User: The target is a four helix bundle protein from Bacteroidota.

Target sequence: MQNYQELKVWQKAHKMVLDIYKITDGFPKTETFGLVSQIRRSGISVAANLAEGCGKNKTPDIANYFQMSLGSLHETEYYMLVSKDLQYITSQTFEEKNSDLKEIKAMLVSLIKTVRSARNTIS

Starting minibinder sequence: DEEEEEEAVLEPAGTRAEDIARLRRILAYRISNLKMLQDLDAAADDDDDEDDRRERRRDIRAQKRKIRRVRRRIQELLQ

Structure prediction before any mutation:
């Protein structure tokens, strides 16, 4: 059983979740059940799907959860861009967080490739 | 003020093409929110709290107004 807390991409995803909570604390109250809810949900899902995948035994199940994490990351990128478009965050904050998201994406893509390659060697 | 914040969103922030793309993203987001609000209103029990029903319908009207403003601004930039 892989301890997901030792996984570097999970550590970065977890930090991003905490950053999202800080950033969205300043969003207008009219967004509580809109953008705030959506970006927090998608951000949490990045880390949660990584953790879920680490708990699976079969390689296809592991890869499936990591793929779902990647999908949630794409959603989070979209919500971060809309946050900039609506001027809830500065362009500087957007560039910083978008750069963090791109780094997590690169690590996640690499992780998925590694997991799928291991499947081929097991059989 | 909500009106002041909404007007700030509509102001130029980049090139004409960049502003159109940004406003189209905002429009798509607001349309999605309107659909959510309408679905919530349609699923609500008519015996529910009257204040809650008024607030939901006020939010729907406000979102429709924001959508009209964004659409109008996009049309202005396209001309």
């Amino acid at each position: 059983m892989q301890n997901y807390q030792e996984l570097k991409v999970w550590q970065k995803a977890h930090k991003m979740v905490l950053d999202i909570y800080k950033i969205t604390d300043g969003f207008p109250k009219t967004e509580t059940f809109g953008l705030v809810s959506q970006i927090r949900r998608s951000g949490i899902s990045v880390a949660a799907n990584l953790a879920e995948g680490c708990g699976k035994n079969k390689t296809p199940d592991i890869a499936n959860y990591f793929q779902m994490s990647l999908g949630s990351l794409h959603e989070t990128e979209y919500y971060m861009l809309v946050s900039k478009d609506l001027q809830y965050i500065t362009s500087q904050t957007f560039e910083e967080k978008n750069s963090d998201l791109k780094e997590i994406k690169a690590m996640l893509v690499s992780l998925i490739k590694t997991v799928r390659s291991a499947r081929n060697t097991i059989s | 003020d909500e009106e002041e914040e909404e007007e700030a969103v509509l102001e130029p922030a980049g090139t004409r093409a960049e502003d159109i793309a940004r406003l189209r993203r905002i429009l798509a987001y607001r349309i999605s929110n309107l659909k959510m609000l309408q679905d919530l209103d349609a699923a609500a029990d008519d015996d529910d709290d009257e204040d809650d029903r008024r607030e939901r319908r006020r939010d729907i009207r406000a979102q429709k107004r924001k959508i009209r403003r964004v659409r109008r601004r996009i049309q202005e930039l396209l001309q």

Expert: All structures and binding effects here are computed rather than measured, so they may be mistaken.

User: If the binder has valine 9 to phenylalanine and tyrosine 29 to phenylalanine, does it hold the target more firmly?

Expert: No, it is predicted to hold less firmly. Neither this candidate nor the starting design can be placed reliably on the target, so contacts cannot explain why. The starting design remains the parent sequence, on which further mutations are made.

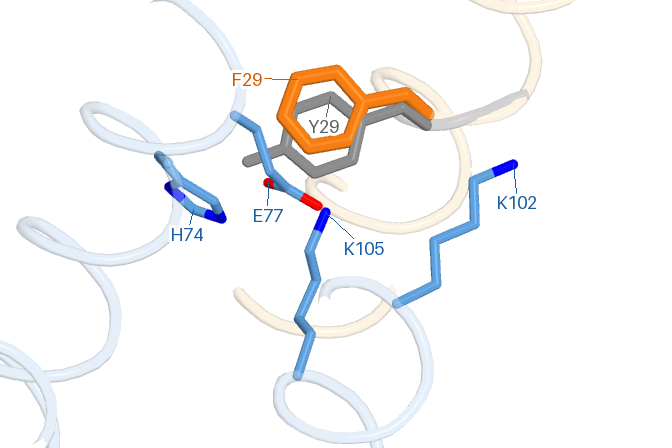
Tyrosine 29 to phenylalanine, with the old binder overlaid on the new pose, the old side chain gray, the new one orange, and target His74, Glu77, Lys102 and Lys105 blue. The close-ups each come from a single predicted structure, whose polar contacts are dashed; the text goes by what most predictions agree on, which may be fewer bonds.

User: What happens to binding with valine 9 to phenylalanine alone?

Expert: Predicted binding gets weaker. The larger side chain in the binder's first helix leaves the pose uncertain, and the mutation is dropped.

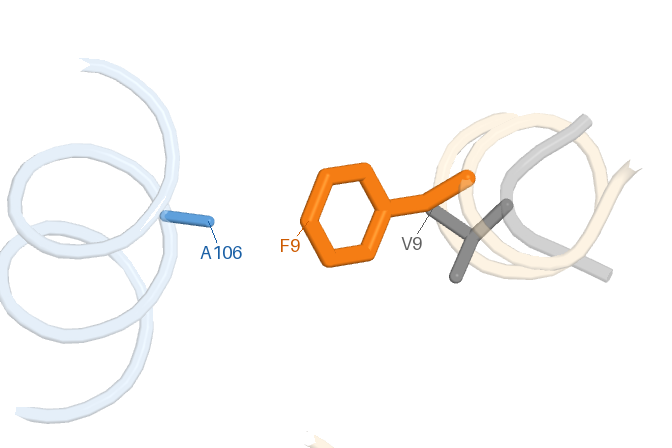
Valine 9 to phenylalanine near target Ala106, with the old binder overlaid on the new pose.

User: Would tyrosine 29 to phenylalanine with alanine 42 to aspartate strengthen the binder's grip?

Expert: No, predicted binding stays roughly where it was. Both mutations lie in the second helix, and there is still no dependable pose to interpret. The parent sequence stands.

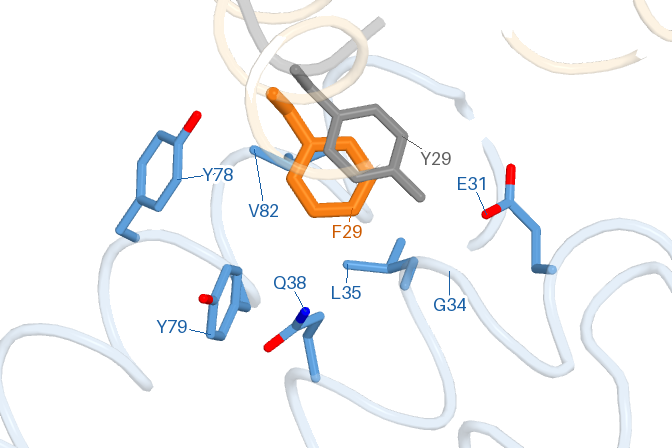
Tyrosine 29 to phenylalanine, with target Glu31, Gly34, Leu35, Gln38, Tyr78, Tyr79 and Val82.

User: With tyrosine 29 to phenylalanine and methionine 36 to histidine, does the binder hold on more firmly?

Expert: Yes, more firmly in the prediction, and a well-defined pose emerges. Binder Phe29 nestles against target Leu35, Tyr78, Tyr79 and Val82, a hydrophobic patch suited to an aromatic ring, and its backbone hydrogen bonds to Tyr78. Further along the second helix, His36 rests against target Gln38.

Since Phe29 brings no gain in its earlier pairings, His36 probably matters, either alone or together with it. Both enter the parent sequence.

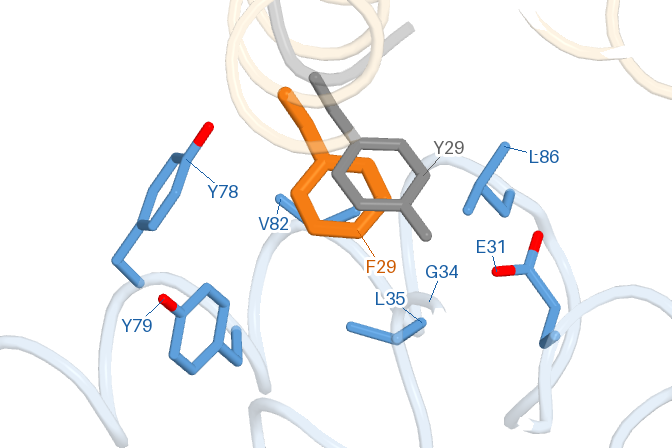
Tyrosine 29 to phenylalanine, with target Glu31, Gly34, Leu35, Tyr78, Tyr79, Val82 and Leu86.

User: What happens if we go with valine 9 to phenylalanine and aspartate 59 to glutamate?

Expert: Predicted binding improves, and both are kept. Binder Val9 touches target Leu86, while Phe9 also reaches Gln87. In the third helix, Asp59 only grazes target Phe33, whereas the longer Glu59 lies against it.

The gain comes despite binder Glu5, Arg30 and Leu37 losing their packing with target Pro28, Leu86 and Phe33, respectively. Neither mutation can take sole credit, and Phe9's earlier setback comes from a parent sequence with no settled pose.

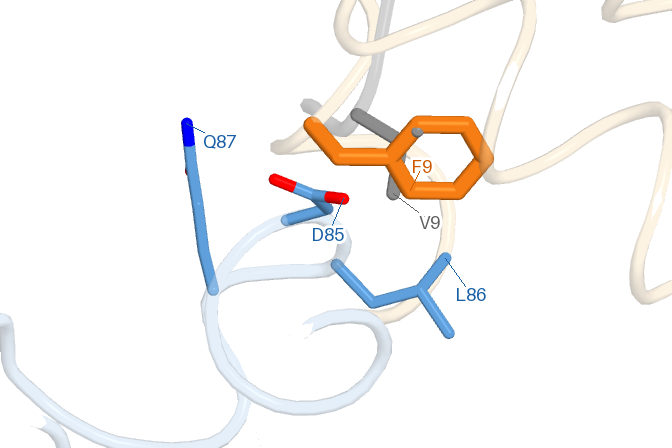
Valine 9 to phenylalanine, with target Asp85, Leu86 and Gln87.

User: Would asparagine 33 to arginine strengthen the grip?

Expert: No, it greatly weakens the predicted grip. Binder Asn33, in the second helix, sits lightly against target Phe33, Gly34 and Gln38. Arginine adds a hydrogen bond to the backbone of target Phe33, but its bulk or charge may be hard to accommodate here. Asn33 stays.

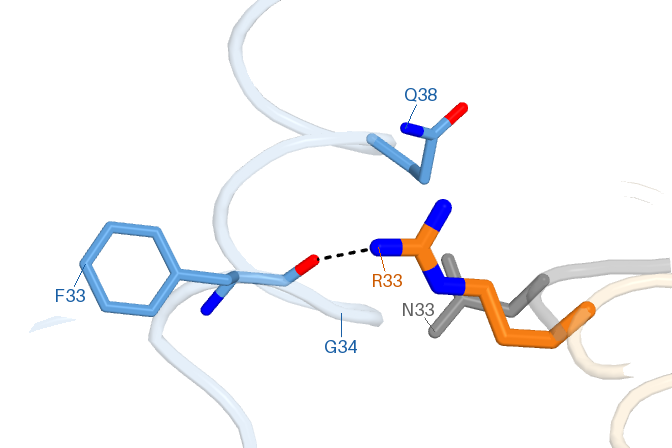
Asparagine 33 to arginine, with target Phe33, Gly34 and Gln38.

User: With phenylalanine 29 to leucine and asparagine 33 to serine, is the hold firmer?

Expert: No, the predicted hold is far weaker, and the pose becomes unreliable. Leucine may fill the target's hydrophobic patch less well than the ring, or serine may be too short to stand in for Asn33. This candidate cannot separate the two, and neither is kept.

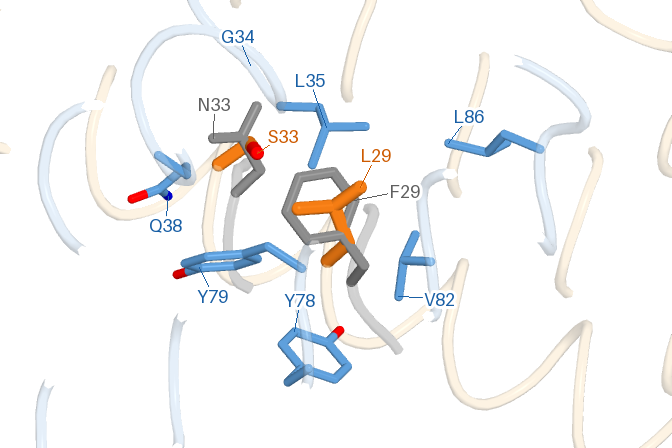
Phenylalanine 29 to leucine and asparagine 33 to serine, with target Gly34, Leu35, Gln38, Tyr78, Tyr79, Val82 and Leu86.

User: What happens to binding with isoleucine 26 to asparagine?

Expert: It is predicted to get much weaker. Binder Ile26, in the second helix, presses against target Asp85 and Leu86, while the asparagine candidate has no clear placement. A polar amide is probably a poor partner for that leucine, and Ile26 stays.

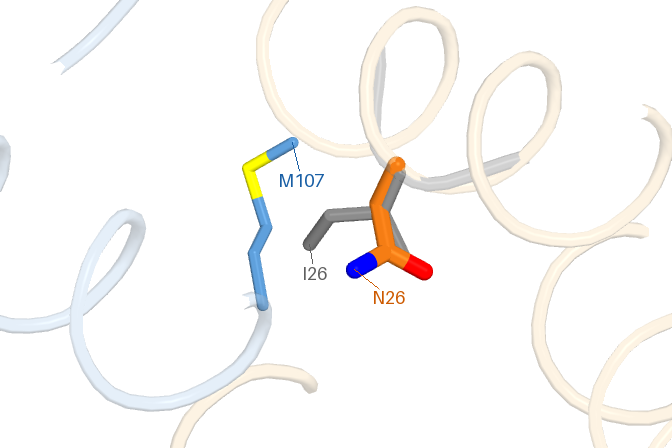
Isoleucine 26 to asparagine near target Met107, with the old binder overlaid on the new pose.

User: Would phenylalanine 29 to arginine with glutamate 55 to leucine tighten the grip?

Expert: No, the modelled grip weakens, and the binder sits differently. Arg29 leaves the hydrophobic patch for target Ser45 and Ala48, with a hydrogen bond to Asn49 and a salt bridge to Glu52. Binder position 55, in the third helix, trades target Phe33 for Pro60 and Arg119. These contacts apparently cannot replace the original ones, and the parent sequence is unchanged.

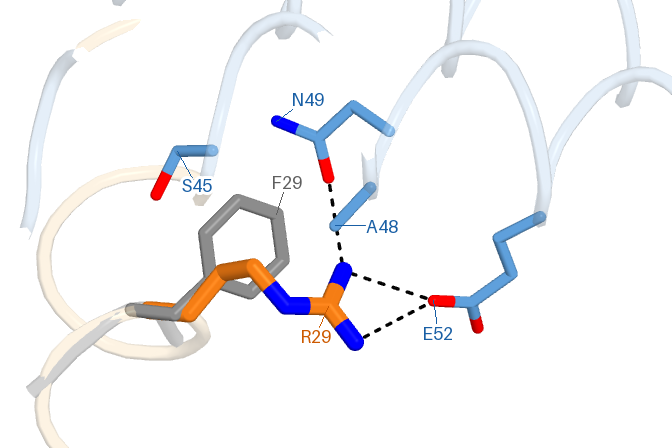
Phenylalanine 29 to arginine near target Ser45, Ala48, Asn49 and Glu52, with the old binder overlaid on the new pose.

User: Given arginine 22 to glutamate and leucine 37 to valine, does the binder hold more firmly?

Expert: No, it is expected to hold far less firmly, with no trustworthy pose. In the parent sequence's second helix, Arg22 lies against target Asp85 and hydrogen bonds to its backbone, while Leu37 just brushes target Phe33. Glutamate cannot donate that bond and may repel Asp85, though valine could also contribute. Both are dropped.

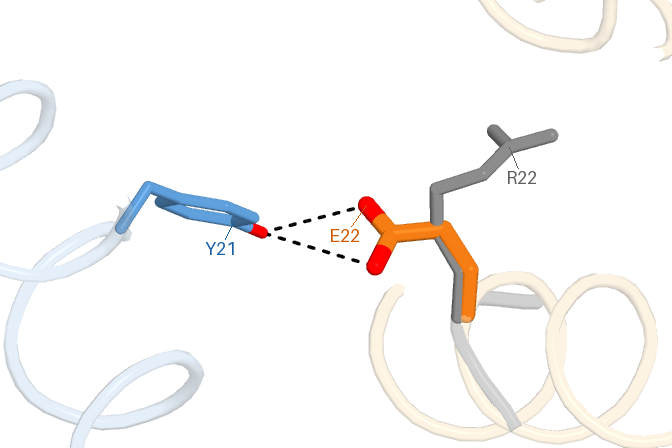
Arginine 22 to glutamate near target Tyr21, with the old binder overlaid on the new pose.

User: What does glutamate 6 to arginine do to binding?

Expert: Very little; the prediction is roughly unchanged. Binder Glu6, in the first helix, contacts target Pro28 and hydrogen bonds to Thr30, while arginine only skims Pro28. Those contacts therefore seem dispensable, but the parent sequence keeps Glu6.

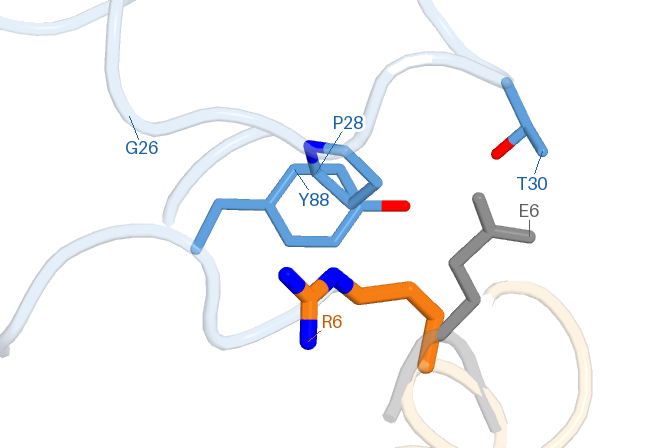
Glutamate 6 to arginine, with target Gly26, Pro28, Thr30 and Tyr88.

User: Would glutamine 63 to asparagine strengthen how the binder grips the target?

Expert: Yes, it strengthens predicted binding and is carried forward. Neither side chain at this third-helix position touches the target consistently, so the effect may be indirect. Binder His36 gains packing with target Gln38 and a hydrogen bond to the backbone of Phe33. Binder Leu37 settles back against that phenylalanine, while Phe9 loses target Gln87.

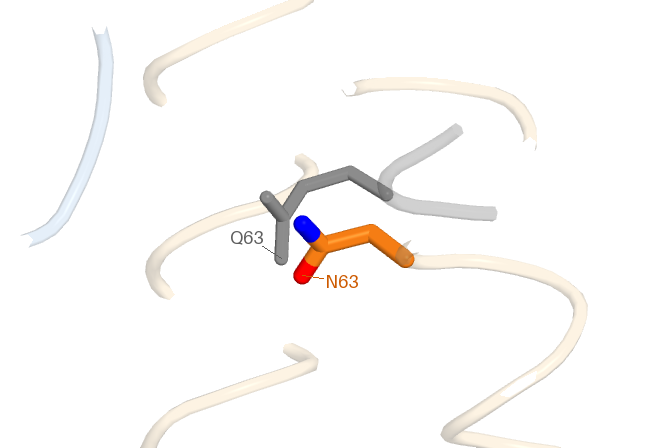
Glutamine 63 to asparagine, with no target residue near enough to draw.

User: With glutamate 11 to lysine and glutamate 55 to glutamine, is the target held more firmly?

Expert: Yes, more firmly by prediction. Binder Glu11, in a loop, has no lasting contact, while Lys11 lightly touches target Gln87. Gln55 keeps the glutamate's packing against target Phe33 and adds a hydrogen bond to the backbone of Lys29, plausibly because an amide can donate one. The binder also becomes less negative, so the cause is not isolated. Both join the parent sequence.

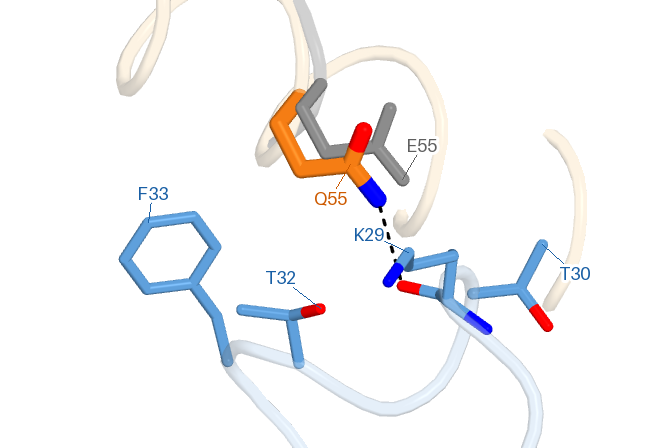
Glutamate 55 to glutamine, with target Lys29, Thr30, Thr32 and Phe33.

User: What happens if we take isoleucine 31 to lysine and aspartate 51 to glutamate?

Expert: Computed binding is about the same. These positions, in the second and third helices, make no persistent target contact before or after, which fits that result. Neither mutation is adopted.

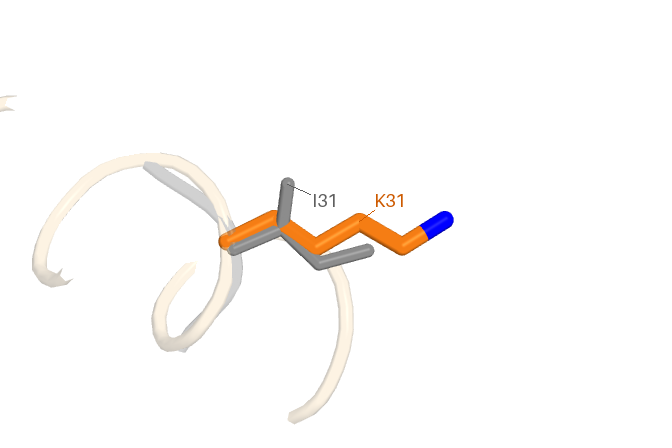
Isoleucine 31 to lysine, with no target residue near enough to draw.

User: Would phenylalanine 29 to lysine strengthen the grip?

Expert: No, it sharply weakens the predicted grip and leaves the pose undefined. This single mutation removes the ring lying against target Leu35, Tyr78, Tyr79 and Val82. Burying a charge there is probably costly, which also fits the earlier Arg29 candidate. Phe29 stays.

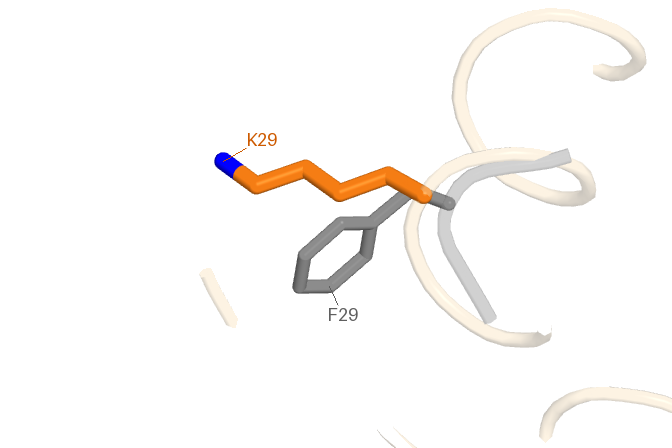
Phenylalanine 29 to lysine, with the old binder overlaid on the new pose and no target residue near enough to draw.

User: With arginine 22 to asparagine and isoleucine 26 to arginine, does the binder hold on more firmly?

Expert: No, far less firmly in the prediction, and it can no longer be placed reliably. Asparagine may be too short to reach the backbone of target Asp85, and arginine puts a charge where isoleucine meets target Leu86. Either could be responsible, and neither is kept.

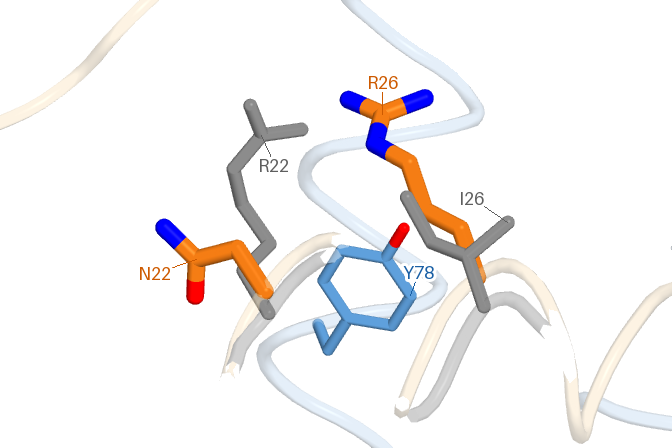
Isoleucine 26 to arginine and arginine 22 to asparagine near target Tyr78, with the old binder overlaid on the new pose.

User: Which candidate is best overall?

Expert: It is the one carrying Phe9, Lys11, Phe29, His36, Gln55, Glu59 and Asn63. It is predicted to bind far better than the starting design, with a confidently modelled interface.

Final sequence: DEEEEEEAFLKPAGTRAEDIARLRRILAFRISNLKHLQDLDAAADDDDDEDDRRQRRREIRANKRKIRRVRRRIQELLQ

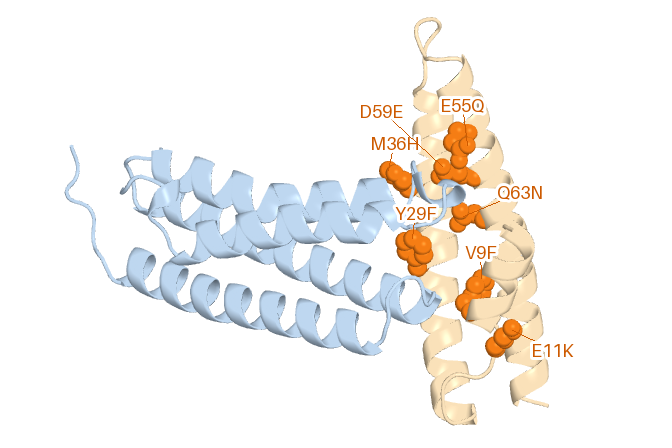
The whole final complex, with the target pale blue, the binder pale orange and side chains that differ from the start as orange spheres.

User: What does this target want from a binder?

Expert: The predictions favor a hydrophobic center on the binder's second helix: an aromatic ring at 29 against target Leu35, Tyr78, Tyr79 and Val82, and a nonpolar side chain at 26 beside target Leu86, which binder Phe9 also touches.

They also favor surrounding target Phe33. Binder Leu37, Asp52, Gln55, Arg56 and Glu59 gather against it, while polar side chains at 36, 55 and 59 hydrogen bond to the nearby target backbone. Positive residues meet the target's acids, with binder Arg22 and Arg25 at Asp85, and Arg30 and Lys66 at Glu31, although none is tested alone.

The predictions argue against a positive charge at binder position 29, a polar residue at 26 and arginine at 33. Replacing Arg22 also looks risky, though that evidence comes only from paired mutations.